# Side-chain replacements in a minibinder against ribose 5-phosphate isomerase B

The target is ribose 5-phosphate isomerase B from Alphaproteobacteria.

Target sequence: MSIFIASDHAGFELKEYLQTQFNLLNLGTHNEESCDYPVFAKKLAIRLKNDDKGILICGTGIGMSIAANRFKNIRAALCFNEEMAKLARQHNDANILVLGARIISPETAKTCVEKFLSTDFEGGRHQRRLELIDI

Starting binder sequence: GETERQAQALIRVWRTYARRLERDPNPDSLEQVEKQIAQIEERKRRDQGKNAAQFDEIIQRAKAALERRRRAQ

The two are predicted to dock like this:
């Protein structure tokens, strides 16, 4: 299992911080220069294999969530706190955690990543609902 | 102990957070801001004085911003 991380310029500092806290594979951006978040959402989405996880960061997280969810087999979840990150795994089998660097604190971001990476999908009735999403 | 790289990454994100509290009101509640300040203070203690001036700047700015927000309510 590999864990990838990417951001645009708005998420750059938070991405660098999270890389010091977790063993993450950085797919960019690599500096603070203005850049286009969909490029990095695509880069991460096409790299993800069956049991890999991803983290995408932009200013609000909204753009990254929209862009990543355009890709087949991607379930990207925008989360504002650790409970959302836990439930995204438990109920939705999310494979990408999306964070808004201008919205949440750095410590909230850290706890979201911790919960996201440590929580298993529950299966059961939630599997049926995922199948309806994939129509 | 954390590495100096980790300390500098933390300082950068927390400085940005403190500045955001000053200018653009953050959706965080006053309680969440208090919790974040406490976490910065704890990290300063574990840093054993190595980056004291940088931590103190961040803490002072965040506490001042917190007090201004309390008075505005």

All structures and effects on binding described here come from computed models of the complex, not from measurement.

## Step 1: Q6Y

Gln6, in the binder's first helix, rests against target Thr20 and hydrogen-bonds to its backbone. Q6Y is flagged as probably binding more loosely than the starting sequence, which remains the working design. The variant cannot be placed reliably on the target, so a poor fit for the aromatic ring is only an inference.

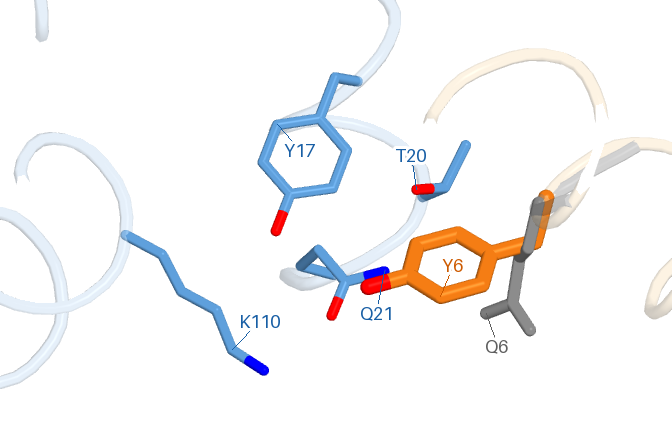
Q6Y overlaid on the earlier pose, with the old side chain gray, the new one orange and target Tyr17, Thr20, Gln21 and Lys110 blue. Each close-up shows one of several predicted models, with close polar atoms joined by dashes; some don't hold up in repeat predictions, and the text doesn't count them.

## Step 2: E2D

Binder Glu2 lies in the N-terminal loop and has no stable target contact. With E2D, predicted binding stays put, and Glu2 is retained. Asp2 also finds no partner, which probably explains why shortening the acid matters little.

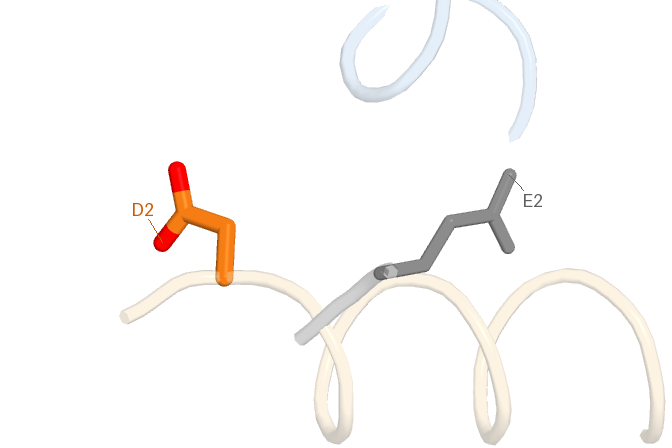
E2D with the old binder overlaid on the new pose and no target residue close enough to draw.

## Step 3: R12N

Arg12, in the binder's first helix, only grazes target Glu13. Set against the working design, R12N is predicted to be an equivalent binder and is not kept. Asn12 settles against Glu13, while binder Arg20 loses its backbone hydrogen bond to target Arg102 and sits near that residue's like charge. These changes may cancel.

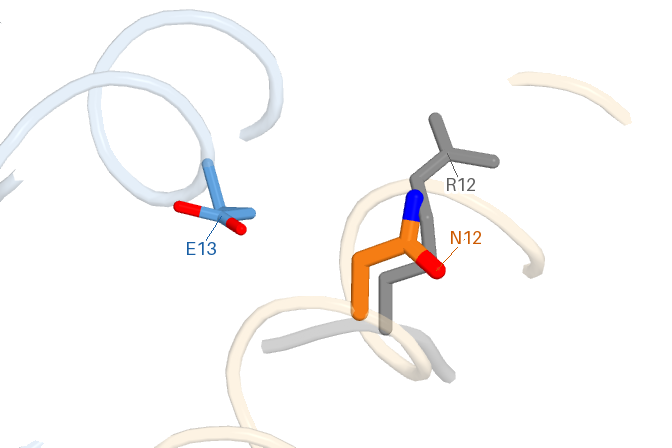
R12N beside target Glu13.

## Step 4: Y17E

The binder's Tyr17, in the first helix, lies against target Ser105 and Pro106. Given Y17E, the model expects diminished binding, so tyrosine stays. No dependable binding geometry emerges. Aromatic rings stack well on proline, and a carboxylate is probably a poor substitute.

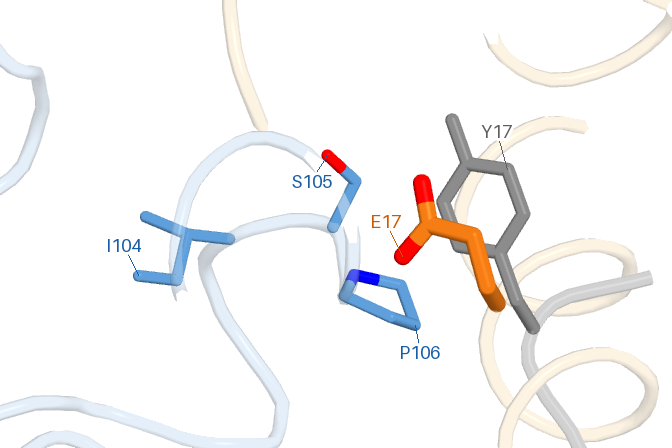
Y17E beside target Ile104, Ser105 and Pro106.

## Step 5: Q6L

This replacement removes the amide through which binder Gln6 bonds to the backbone of target Thr20. Once Q6L is made, the binder is expected to grip more loosely than the working design, and Gln6 is retained. The modelled placement is uncertain. Together, leucine and tyrosine suggest that this position prefers a flexible polar side chain to a more hydrophobic one.

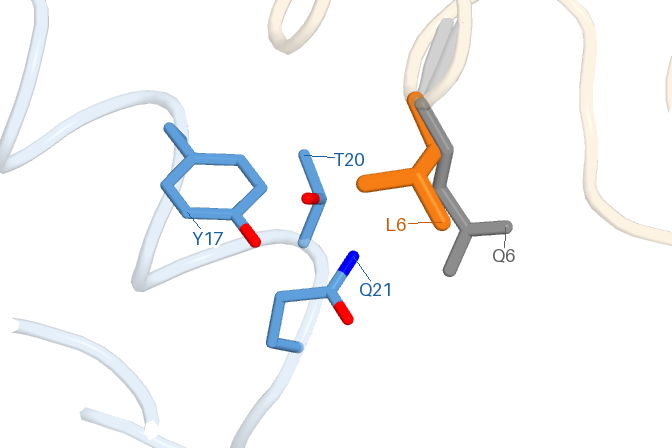
Q6L overlaid on the earlier pose, with target Tyr17, Thr20 and Gln21.

## Step 6: Q36D

Gln36, in the binder's second helix, hydrogen-bonds to target Ser105 and leans on Glu107. Q36D is predicted to bind more tightly and joins the working design. Asp36 keeps the Ser105 bond but no longer leans on Glu107. A shorter, charged acceptor may hold the serine hydroxyl with less loss of flexibility.

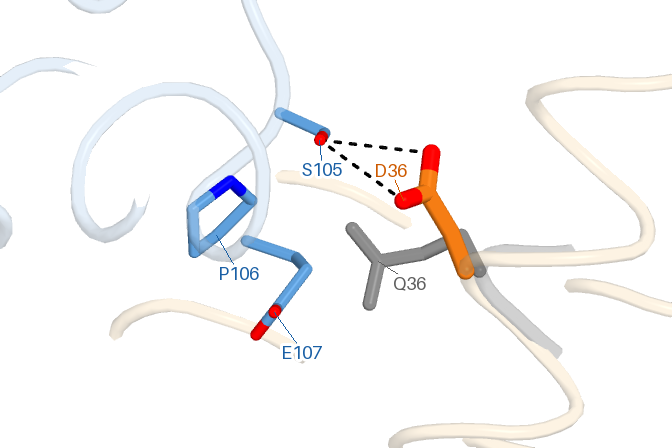
Q36D beside target Ser105, Pro106 and Glu107.

## Step 7: L10I

Leu10, in the binder's first helix, sits against target Tyr17. With L10I, predicted binding goes up, and the replacement is carried forward. Ile10 keeps that contact and binder Ala9 now meets target Glu16. Binder Gln6 loses its bond to target Thr20, and binder Arg20 its contact with target Ile103. The β-branched side chain may seat the helix better, though the contacts alone do not settle this.

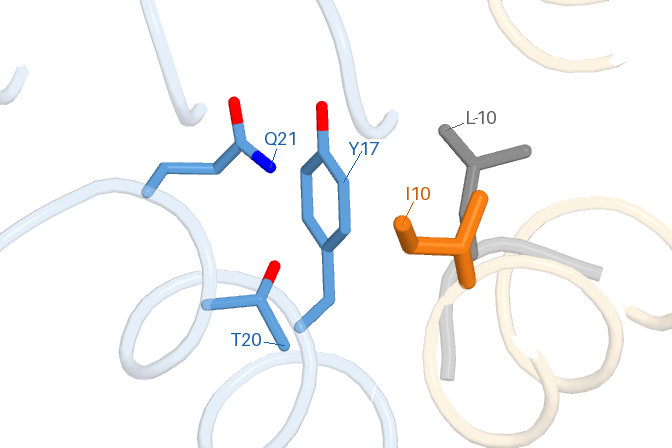
L10I beside target Tyr17, Thr20 and Gln21.

## Step 8: R43H

Arg43, in the binder's second helix, hydrogen-bonds to target Tyr17 and Gln21 and lies near target Lys110. The R43H variant is predicted to be a much stronger binder and becomes the working design.

His43 both bonds to and rests against target Tyr17, which binder Trp14 now also reaches. Binder Gln32 gains hydrogen bonds to target Ser105 and Glu107, while binder Gln39 eases off Glu107. The gain probably combines closer packing around the tyrosine with relief of repulsion from Lys110, since histidine is mostly neutral.

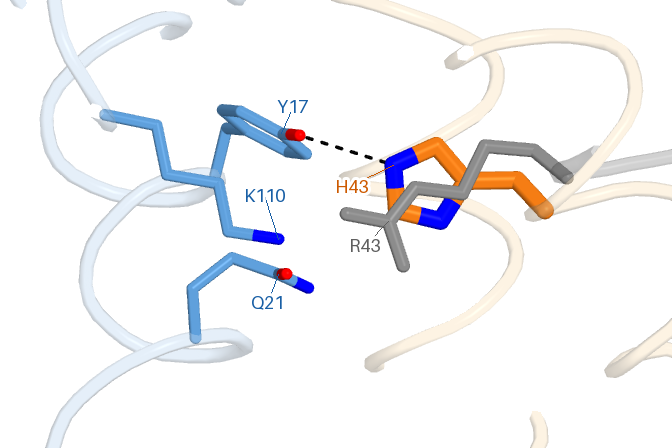
R43H beside target Tyr17, Gln21 and Lys110.

## Step 9: R20M

Arg20, in the binder's first helix, hydrogen-bonds to the target backbone at Ala101, Arg102 and Ile104. Given R20M, the model expects greatly diminished binding, so arginine stays. Met20 merely rests on Arg102, and the contacts just gained by binder Trp14 and Gln32 disappear. The likely cause is that methionine's side chain cannot donate hydrogen bonds to backbone carbonyls.

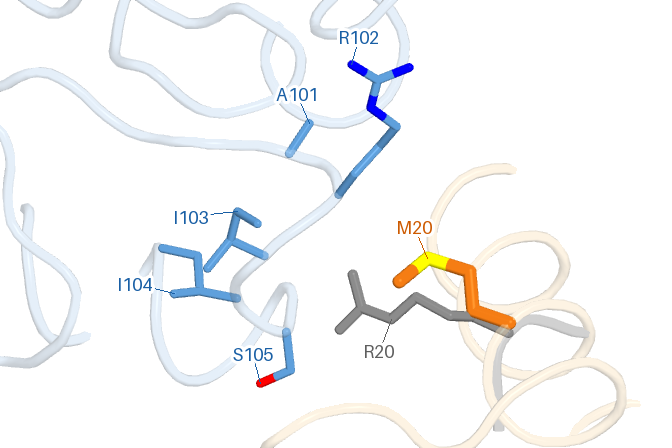
R20M beside target Ala101 through Ser105.

## Step 10: T16R

Thr16, in the binder's first helix, hydrogen-bonds to target Glu13. Once T16R is made, the predicted grip is about as tight as before, and the replacement is set aside. Arg16 lies along Glu13 and forms a salt bridge with it. The cost of ordering and desolvating a long side chain may offset that attraction.

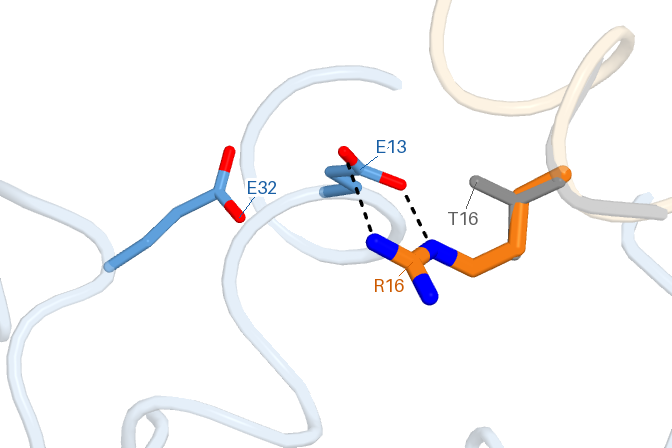
T16R with target Glu13 and Glu32.

## Step 11: R20K

Lysine replaces binder Arg20, the partner of the target backbone at Ala101, Arg102 and Ile104. R20K is flagged as probably indistinguishable in binding from the working design, which keeps arginine. Lys20 bonds only to the Arg102 backbone. Compared with methionine, this suggests that a flexible, positively charged donor is enough.

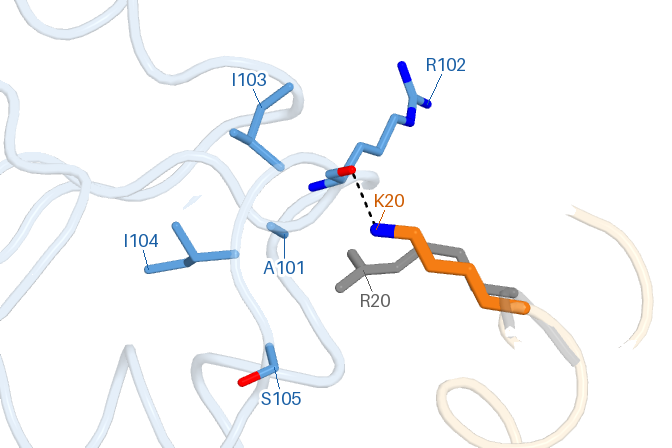
R20K beside target Ala101 through Ser105.

## Step 12: W14M

Trp14, in the binder's first helix, touches target Tyr17, Pro106 and Glu107. With W14M, predicted binding holds level, and tryptophan stays. Met14 still reaches Tyr17 and Pro106, and binder Gln39 picks up Glu107, although binder Ile10 leaves target Thr20 and binder Gln32 loses its bonds. Methionine appears to supply enough hydrophobic surface.

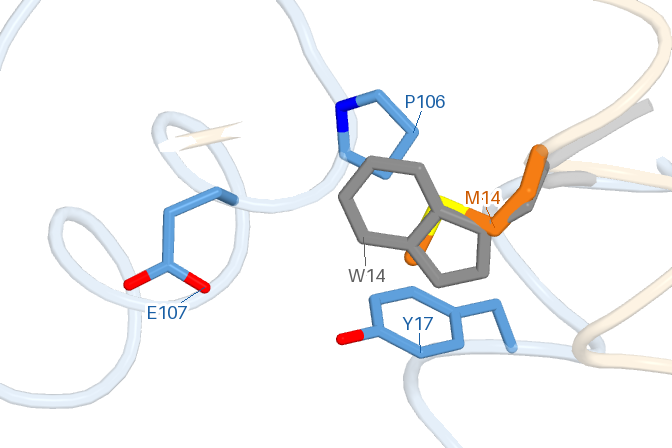
W14M beside target Tyr17, Pro106 and Glu107.

## Step 13: R20Y

Tyrosine now replaces binder Arg20, which bonds to the backbone of target Ala101, Arg102 and Ile104. Set against the working design, R20Y is predicted to be a far weaker binder and is dropped. The model finds no reliable arrangement for the complex. A rigid, neutral ring presumably cannot approach the carbonyls as arginine or lysine can.

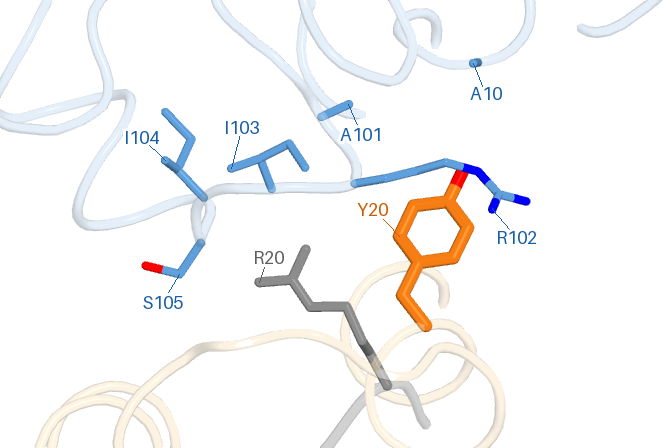
R20Y with target Ala10 and Ala101 through Ser105.

## Step 14: V13R

Val13, in the binder's first helix, nestles among target Glu13, Leu14 and Tyr17. Given V13R, the model expects sharply reduced binding, so valine stays. No trustworthy complex is obtained, but a long, charged side chain probably cannot fit this snug, largely nonpolar site.

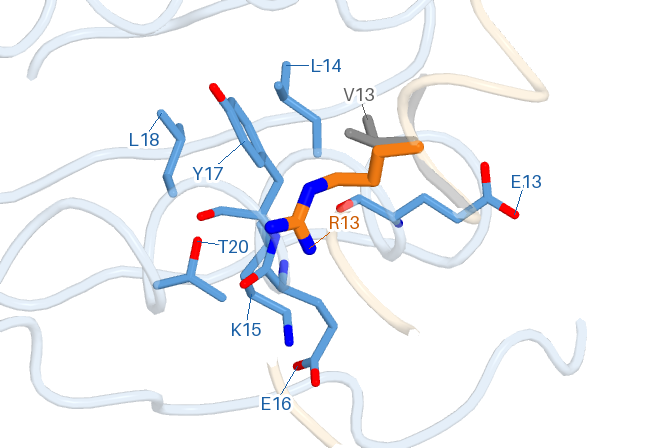
V13R overlaid on the earlier pose, with target Glu13 through Leu18 and Thr20.

## Step 15: E2Y+D28Q+Q39A

In the binder's loops, Glu2 has no lasting partner and Asp28 only brushes target Ile103 and Ser105. Gln39, in its second helix, skims target Tyr17, Glu107 and Lys110. Once E2Y+D28Q+Q39A is made, the binder is expected to grip more tightly, and all three replacements enter the working design.

Tyr2 hydrogen-bonds to target Gln21, Gln28 bonds to the backbone of target Ile103, and Ala39 sits against target Glu107. Binder Arg20 gains packing with target Arg102, while binder Trp14 leaves target Tyr17 and binder Gln32 and Asp36 lose their bonds to Glu107. The new hydrogen bonds may explain the gain, but no replacement can be credited alone.

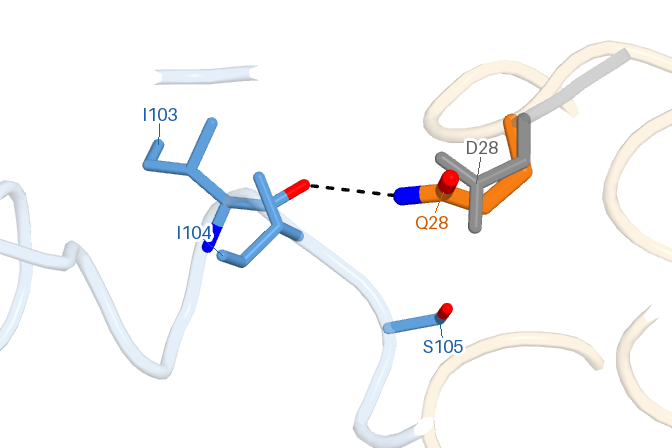
D28Q beside target Ile103, Ile104 and Ser105.

## Step 16: A9L+I10M+H43S

In the binder's first helix, Ala9 touches target Glu16, and Ile10 touches target Tyr17 and Thr20. His43, in its second helix, rests on and bonds to that same tyrosine. A9L+I10M+H43S is predicted to bind far more loosely than the working design and is not kept.

Leu9 reaches Glu16 and Thr20, Met10 keeps only Tyr17, and Ser43 has no stable contact. Binder Arg12 gains salt bridges to target Glu13 and Glu32, but binder Tyr2 and Gln32 lose their bonds to target Gln21 and Ser105, respectively. Losing the histidine ring is a plausible cause, though this step does not isolate it.

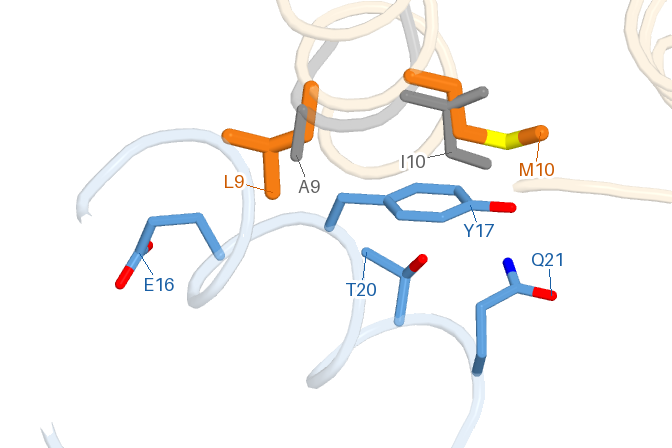
A9L and I10M beside target Glu16, Tyr17, Thr20 and Gln21.

## Final design: E2Y+L10I+D28Q+Q36D+Q39A+R43H

The best design is the one from step 15, which is predicted to bind far better than the start.

Final binder sequence: GYTERQAQAIIRVWRTYARRLERDPNPQSLEQVEKDIAAIEEHKRRDQGKNAAQFDEIIQRAKAALERRRRAQ

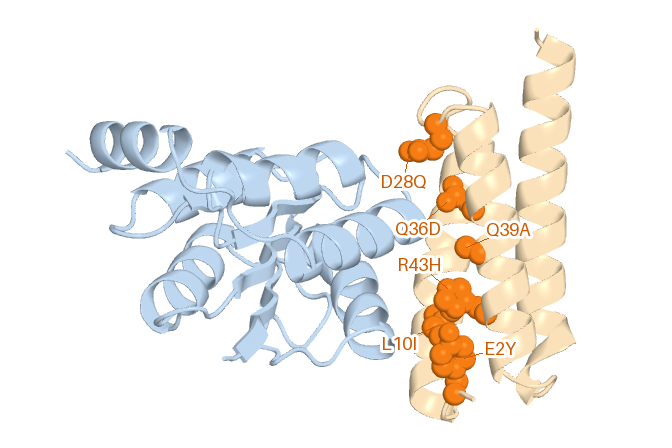
The final complex, with the target pale blue, the binder pale orange and side chains that differ from the start as orange spheres.

## What the predictions favor

The predictions favor nonpolar packing around target Leu14, Tyr17 and Pro106. The binder supplies it with a compact valine at 13, isoleucine rather than leucine at 10, tryptophan or methionine at 14, and an aromatic ring at 17. At binder position 43, between target Tyr17 and Lys110, histidine is strongly preferred to arginine.

Around this core, the target stretch from Ala101 to Ser105 favors hydrogen-bonding partners: arginine or lysine at binder position 20 for its backbone, and aspartate at 36 for the serine. Binder Tyr2, Gln28 and Ala39 help as a set, whereas a salt bridge from position 16 to target Glu13 brings no evident gain.

The binder replacements to avoid, by these predictions, are arginine at 13, methionine or tyrosine at 20, glutamate at 17, leucine or tyrosine at 6, and the combination A9L+I10M+H43S.